# Fitting a nanobody to Cas2

A protein surface that mixes charged groups, greasy side chains and exposed backbone poses a chemical problem. A binder has to cover the nonpolar parts while finding partners for the polar groups it takes away from water. Here that surface is formed by the helices, strands and loops of CRISPR-associated protein Cas2 from Bacillota, and the binder is a 116-residue nanobody.

Target sequence: MTTYLISYDLMDKDKNYDGVAEAIKSCSTGVWCRPLASVFLIESYLSAQEISNAIKAKVDADDKWLVIEVKNNKYGVLKRDMWEYMNKNMFI

Starting nanobody: QVQLQESGGGLVQAGGSLRLSCVASGRVSSSMLFVWFRQAPGKERKFVAAINRGRAIYAESVKGRFTISRDNAKNTVHLQMNSLKPEDTAVYYCHSRDLGTGEEYWGKGTQVTVSS

A model of the two together, with the target as the first chain:
């Protein structure tokens, strides 16, 4: 099982943000969080390519996205409850 | 302490169907994720499908052909396997993980053989 960071940049503000978010969540085991507006961390049994294919089905040709495997070496400025969720539920 | 017991494996011709069952006993919690893995001879154990609170995830190789479901009243997880191919031949393992505690459990596996 693998933890991924997923980031995306949709070129049109009226784009299918909800559909992309649902596709990302649906790739997860149910363990996921959204630390930034266009960033998800998810646990998944799928490969990066399988996750990318799910996102591709919800976006247009102009849109950009990245799926990358990450390890438990993290730091930054986020709300306390976000850090608590990641530390309790992810990378375990 | 959770125990998992698989059943429903067997020999079937290509194009056929099988339904696997995994019965969970012991202290089964509502936060448990259930997973099917499979292992072909000489190969690594690979993910097939997972279910968490009614939400299912499938490996690309089985999407559209396999369906995972959970009967909470019987603490049983099913894998309905349709349009079976020889490449689906493997030992199928039921696995569970408590998402709250990280505790993991494995069944002993059930053999599925798909002949051409």
């Amino acid at each position: 099982m693998t933890t991924y960071l997923i980031s995306y940049d949709l070129m049109d503000k009226d784009k299918n943000y909800d559909g992309v978010a649902e596709a990302i969540k649906s790739c997860s085991t149910g363990v996921w969080c959204r630390p930034l507006a266009s960033v998800f961390l998810i646990e998944s049994y799928l490969s990066a390519q399988e996750i990318s294919n799910a996102i591709k089905a919800k976006v247009d040709a102009d849109d950009k996205w990245l799926v990358i495997e990450v390890k438990n070496n993290k730091y930054g400025v986020l709300k306390r409850d976000m850090w608590e969720y990641m530390n309790k539920n992810m990378f375990i | 302490q959770v125990q998992l017991q698989e059943s429903g494996g067997g020999l079937v011709q290509a194009g056929g169907s099988l339904r696997l069952s995994c019965v969970a006993s012991g202290r089964v919690s509502s936060s448990m994720l259930f997973v099917w893995f499979r292992q072909a001879p000489g190969k690594e154990r690979k993910f097939v499908a997972a279910i968490n609170r009614g939400r299912a995830i499938y490996a690309e190789s089985v999407k559209g052909r396999f369906t995972i479901s959970r009967d909470n009243a019987k603490n049983t997880v099913h894998l309905q396997m349709n349009s079976l191919k020889p490449e689906d031949t493997a030992v199928y393992y039921c696995h569970s993980r408590d998402l709250g505690t990280g505790e993991e459990y494995w069944g002993k596996g059930t053999q599925v053989t798909v002949s051409s």

Every structure and binding effect described here is computed, not measured. Residues are numbered sequentially along each chain, with no antibody numbering scheme. Each step makes its replacements in the template, meaning the best design so far. The first template is the starting nanobody, which the prediction cannot place reliably on Cas2.

## Step 1: S29T and G102N

Imagine a nanobody that differs from the template only by S29T and G102N. How would its predicted affinity compare?

Result: Higher predicted affinity, and the nanobody now has a defined position on Cas2. In CDR3, the new N102 lies against target I92, supplying a side chain where glycine has none. The nanobody's T29, in CDR1, makes no lasting contact with the target. N102 is thus the more visible contributor, but the credit cannot be divided. Both replacements enter the template.

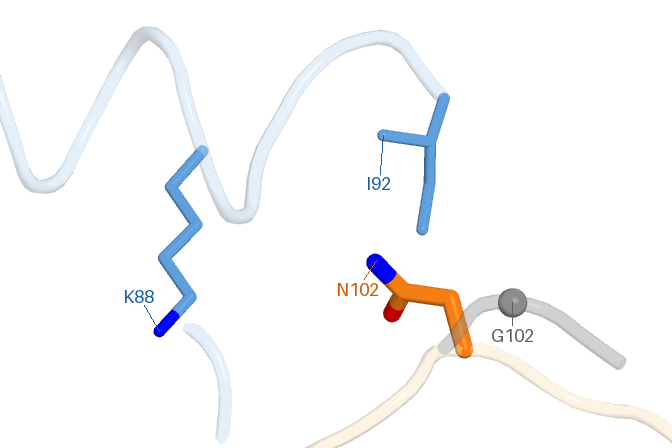
G102N is shown near target K88 and I92, with the old side chain gray, the new one orange and the target's residues blue, as in all the close-ups. Here and below, any dashes link polar atoms that lie close in one sampled model; a bond that most other predictions lack is treated as absent in the text.

## Step 2: L33I and I57T

What are L33I and I57T predicted to do to binding?

Result: They greatly weaken predicted binding. In the template, L33 of CDR1 rests on target T29, and I57 of CDR2 on target C27. The variant has no dependable placement. Isoleucine branches closer to the backbone than leucine, while threonine is smaller and more polar than isoleucine, so either could spoil a close nonpolar fit. The template is unchanged.

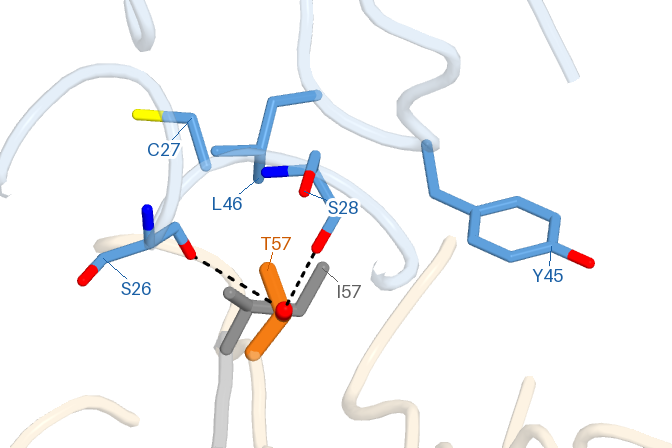
I57T is shown with target S26, C27, S28, Y45 and L46.

## Step 3: L33G and R55H

How do L33G and R55H change predicted affinity?

Result: They probably lower it sharply, and the binding arrangement becomes uncertain. Glycine removes the side chain that covers target T29. In CDR2, R55 forms a salt bridge with helical target E22 and leans on target S26, a role that the shorter, mostly neutral histidine seems ill suited to fill. Either loss could be responsible, and neither replacement is kept.

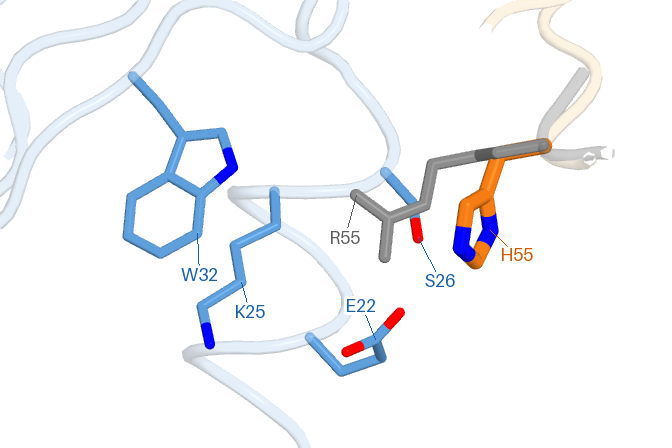
R55H is shown with target E22, K25, S26 and W32, with the variant laid onto the template's pose.

## Step 4: L99H

Were the nanobody to carry L99H, how would it be expected to fare against the template?

Result: Likely far worse in predicted binding. L99 of CDR3 sits against V31 on a target strand, a natural pairing of aliphatic side chains. With histidine's flat, polar ring there, no convincing complex emerges. This particular template may depend on the leucine contact, and L99 stays.

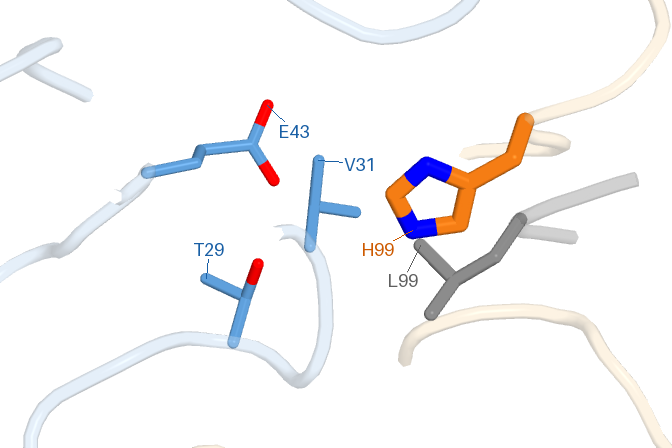
L99H is shown with target T29, V31 and E43.

## Step 5: N52G and L99Y

Suppose N52G and L99Y were present. Would the nanobody be predicted to bind more poorly?

Result: Yes, much more poorly in the prediction, with no settled placement. N52 of CDR2 hydrogen-bonds to the backbone of target T29, and glycine has no side chain to do so. Tyrosine meanwhile brings a much larger group to the spot beside target V31. A lost bond, crowding or both could explain the outcome, and the pair is dropped.

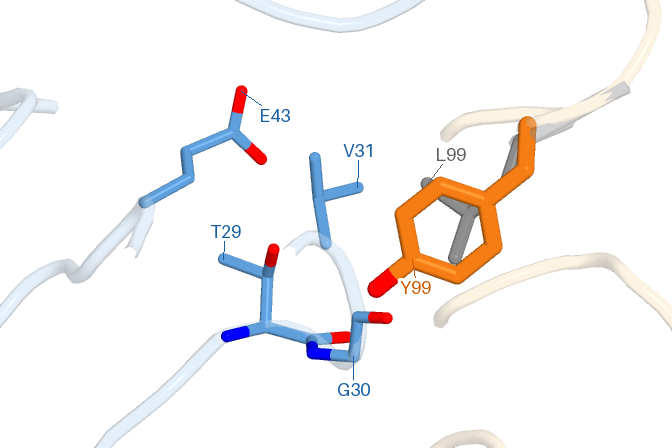
L99Y is shown with target T29, G30, V31 and E43, with the variant superimposed on the template's pose.

## Step 6: N52D

Picture the template with N52D alone. How would predicted affinity compare?

Result: Far lower predicted affinity, and the nanobody loses its defined position. Aspartate is nearly the same shape as asparagine, but it is negatively charged and cannot ordinarily donate a hydrogen bond. It plausibly gives up the bond to the backbone of target T29 without adding any surface to compensate. The template keeps N52.

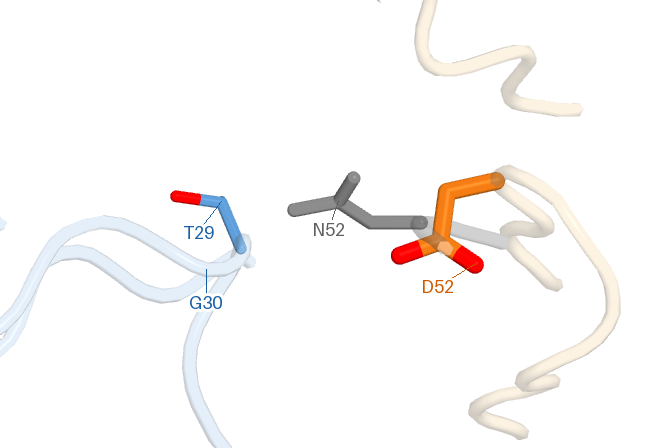
N52D is shown with target T29 and G30.

## Step 7: G100V

What is the predicted effect of G100V on binding?

Result: Nothing notable; predicted binding holds steady. This CDR3 position only grazes target K88, whether it is glycine or valine, so the extra carbons apparently find little to cover. Nearby, the nanobody's R97 loses its contact with target M1 at no evident net cost. G100 remains in the template.

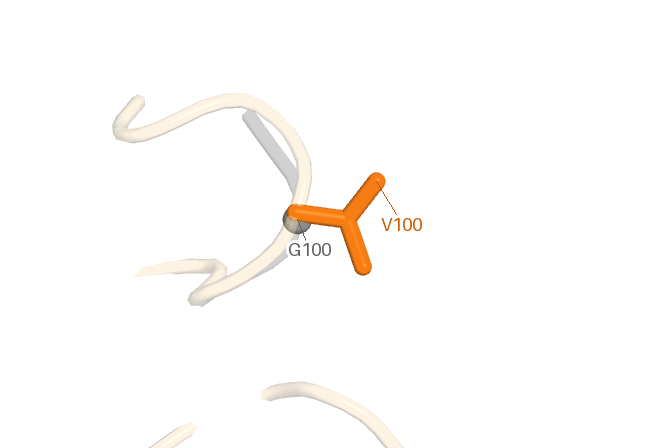
G100V is shown with no target residue close enough to be drawn.

## Step 8: R97H

How does R97H alter the expected affinity for Cas2?

Result: It probably lowers affinity by a large margin, leaving no reliable model of the complex. R97 of CDR3 forms a salt bridge with E43 on a target strand and lies against target M1 and I92, the two ends of that chain. Histidine probably lacks both the reach and the steady positive charge for this job. R97 stays.

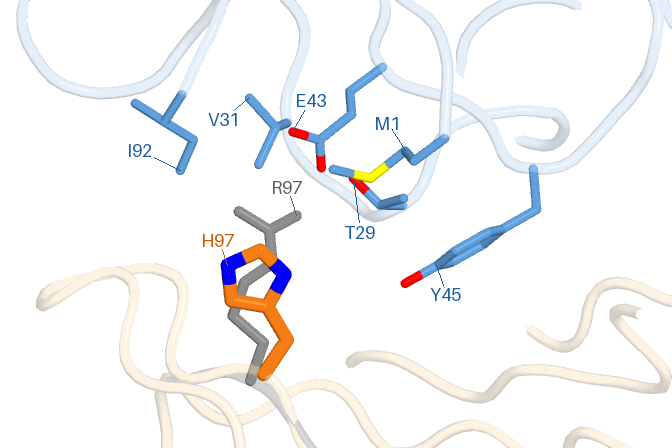
R97H is shown with target M1, V31, E43, Y45 and I92, with the variant laid onto the template's pose.

## Step 9: A50Y and N102T

If the nanobody carried A50Y and N102T, how would its predicted binding compare with the template's?

Result: Likely much worse, and its position on Cas2 is in doubt. The small A50 of CDR2 already touches target Y45, so a tyrosine may not have room. Threonine also reshapes the side chain that meets target I92. The two effects cannot be separated, and the template is unchanged.

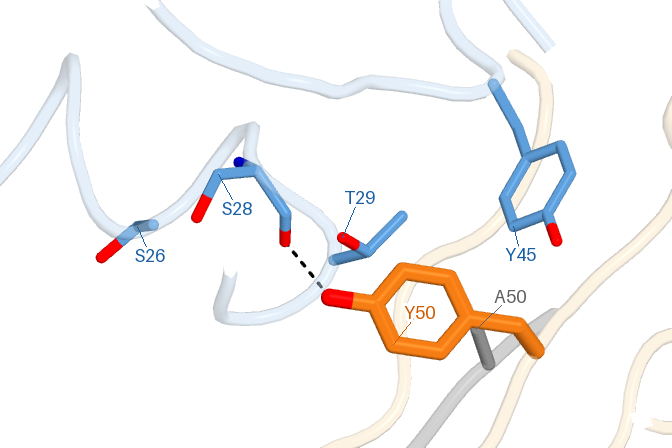
A50Y is shown with target S26, S28, T29 and Y45.

## Step 10: I57Y and L99P

Suppose the nanobody had I57Y and L99P. Would its predicted binding be poorer?

Result: Yes, far poorer in the prediction, which finds no trustworthy arrangement. Tyrosine may be too bulky where I57 meets target C27. Proline gives up leucine's reach toward target V31 and constrains the CDR3 backbone. Either could be enough, and neither is carried forward.

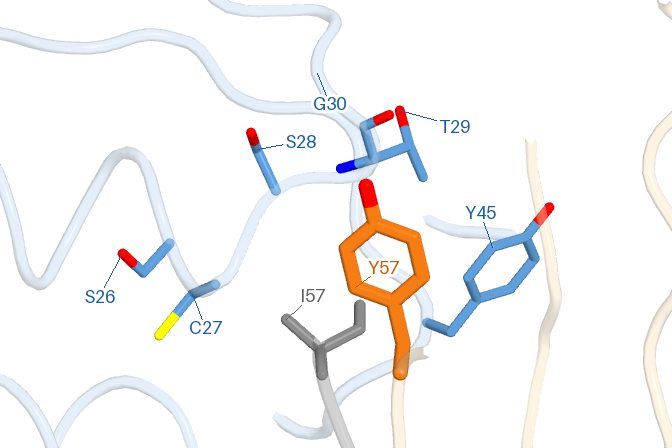
I57Y is shown with target S26, C27, T29 and Y45.

## Step 11: R55K and R97K

Imagine a version differing from the template only by R55K and R97K. How would its modelled affinity compare?

Result: Lower modelled affinity, though the nanobody still finds a place on Cas2. The salt bridges to target E22 and E43 both disappear. K55 only brushes target S26, and K97 only brushes target M1 and I92. Since lysine keeps the positive charge, arginine's longer reach and broad hydrogen-bonding tip appear to matter at one or both positions. Both arginines stay.

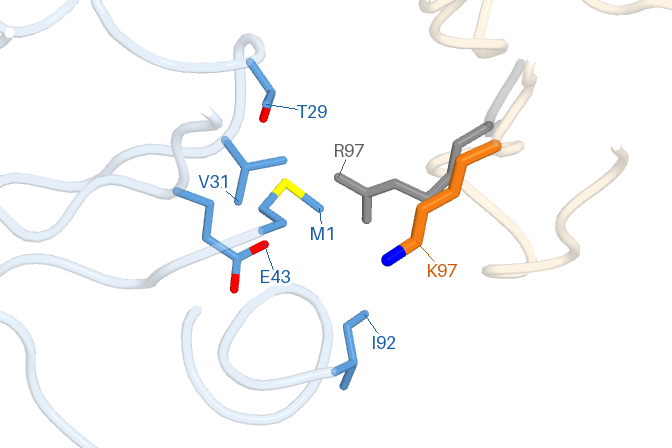
R97K is shown with target M1, T29, V31, E43 and I92.

## Step 12: H95Y

What does H95Y do to predicted binding?

Result: It strengthens predicted binding. At the base of CDR3, histidine and tyrosine alike make only glancing contact with target Y45, so direct contact does not explain the gain. Elsewhere, the nanobody's L99 now reaches target G30, while its R55 lifts off target S26. The larger ring may act indirectly by adjusting how CDR3 sits. H95Y joins the template.

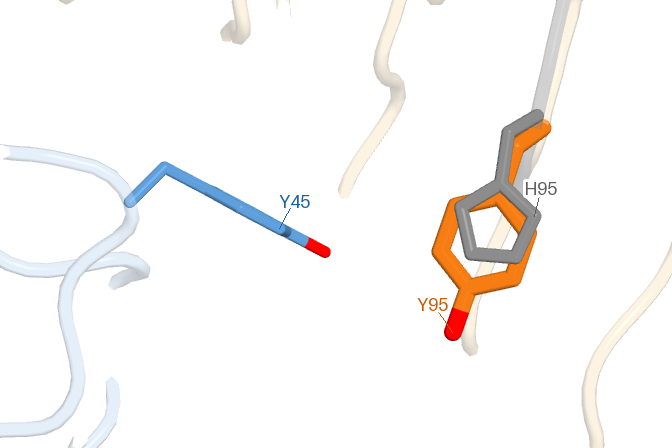
H95Y is shown with target Y45.

## Step 13: N52Y and L99H

How do N52Y and L99H together change predicted affinity?

Result: They probably raise it. Y52 trades asparagine's backbone hydrogen bond for close contact with target T29 and G30. A glycine leaves its backbone exposed, which may suit a broad aromatic ring. H99 covers target G30 and V31, just as leucine does.

L99H alone is strongly unfavorable in step 4, so its effect seems to depend on its surroundings, which now include Y52 and Y95. Whether histidine helps here or is merely tolerated is unresolved. Both replacements enter the template.

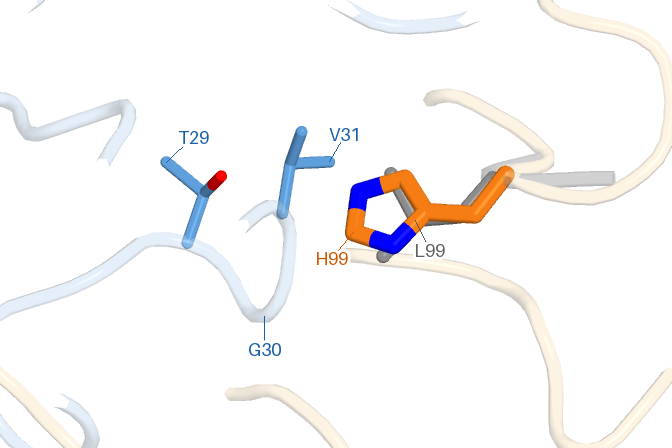
L99H is shown with target T29, G30 and V31.

## Step 14: L33M and Y52S

Were the nanobody to carry L33M and Y52S, how would it be expected to fare?

Result: Likely far worse in predicted binding, with no clear placement. The nanobody's L33 and Y52 both bear on target T29. Methionine is nonpolar but unbranched and more flexible, and serine removes the ring that also covers target G30. Together they may leave this target loop poorly held. Neither is kept.

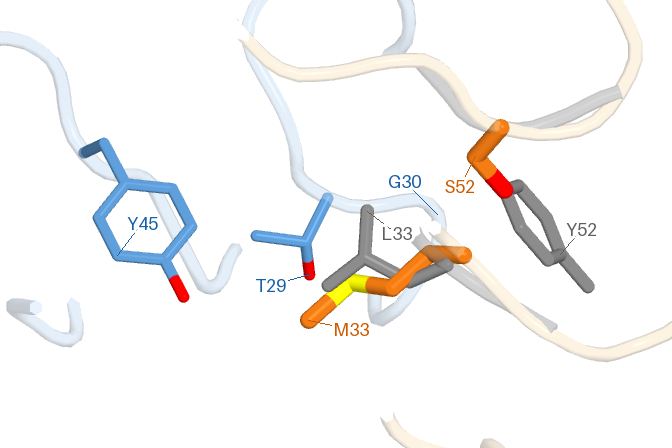
L33M and Y52S are shown with target T29, G30 and Y45, with the variant laid onto the template's pose.

## Step 15: L33F and Y58L

Suppose L33F and Y58L were present. Would the nanobody become a poorer predicted binder?

Result: Yes, a much poorer one, which cannot be positioned with confidence. Phenylalanine may crowd the spot where L33 meets target T29. Y58 of CDR2 only skims target L46 and E50, which casts suspicion on L33F, although Y58 could also support the nanobody's own structure. The template is unchanged.

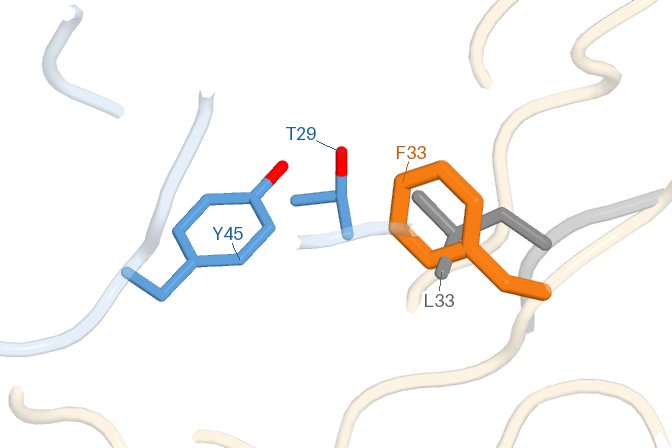
L33F is shown with target T29 and Y45.

## Step 16: L33Y and Y52N

Consider the template with L33Y and Y52N. How would predicted affinity compare?

Result: Far lower predicted affinity, and no credible complex. The ring over target T29 and G30 is lost at position 52, and a new ring at position 33 does not make up for it. Asparagine serves at 52 in earlier templates, but alongside L33 and L99, so the cause may be crowding by Y33, the return of N52 beside H99, or both. Neither replacement is kept.

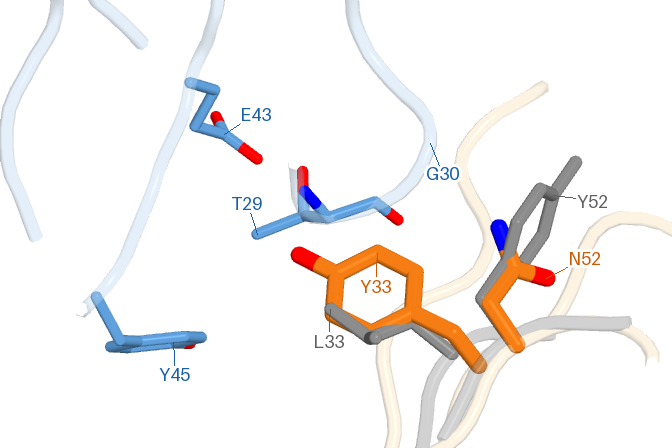
L33Y and Y52N are shown with target T29, G30, E43 and Y45, with the variant superimposed on the template's pose.

## The design with S29T, N52Y, H95Y, L99H and G102N

The best design overall comes from step 13. It is predicted to bind far better than the starting nanobody, though confidence in its interface is only moderate.

Final nanobody: QVQLQESGGGLVQAGGSLRLSCVASGRVTSSMLFVWFRQAPGKERKFVAAIYRGRAIYAESVKGRFTISRDNAKNTVHLQMNSLKPEDTAVYYCYSRDHGTNEEYWGKGTQVTVSS

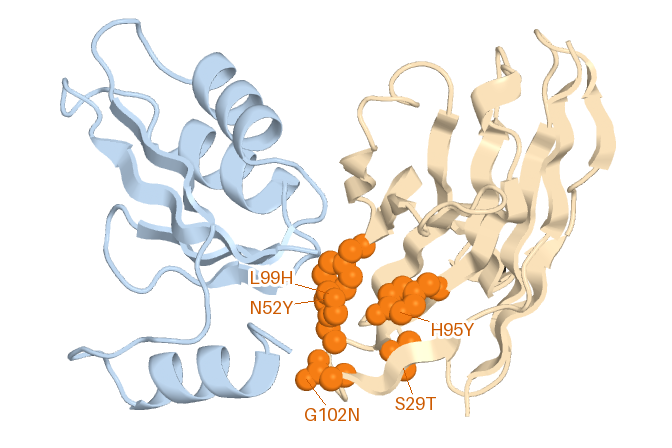
The whole final complex is shown with the target pale blue, the nanobody pale orange and the side chains that differ from the start as orange spheres.

## What Cas2 wants from a binder

The predictions favor close coverage of target T29, G30 and V31, provided by the nanobody's L33, Y52 and H99. Tyrosine at 52 and histidine at 99 are best treated as a pair, supported so far only alongside Y95, which itself improves predicted binding with little direct contact. Leucine is the safest choice at 33. Every alternative tried fares badly, though always with a second replacement.

Target Y45 is surrounded by nonpolar side chains: the nanobody's V35, framework F37 and F47, and I57, which also meets target C27 and L46. Target E22 and E43 are matched by arginines at nanobody positions 55 and 97. At 102, asparagine rests on target I92 and, in the final model, hydrogen-bonds to the backbone of target K88. Position 100 accepts glycine or valine.

The predictions argue against histidine at 97, exchanging both arginines for lysine, aspartate at 52, and histidine at 99 without its accompanying tyrosines. With less certainty, they disfavor small side chains at 52, bulky rings at 33, 50 or 57, and threonine at 57. The nanobody's framework E60 remains close to the like-charged target E50, a possible repulsion that no step tests.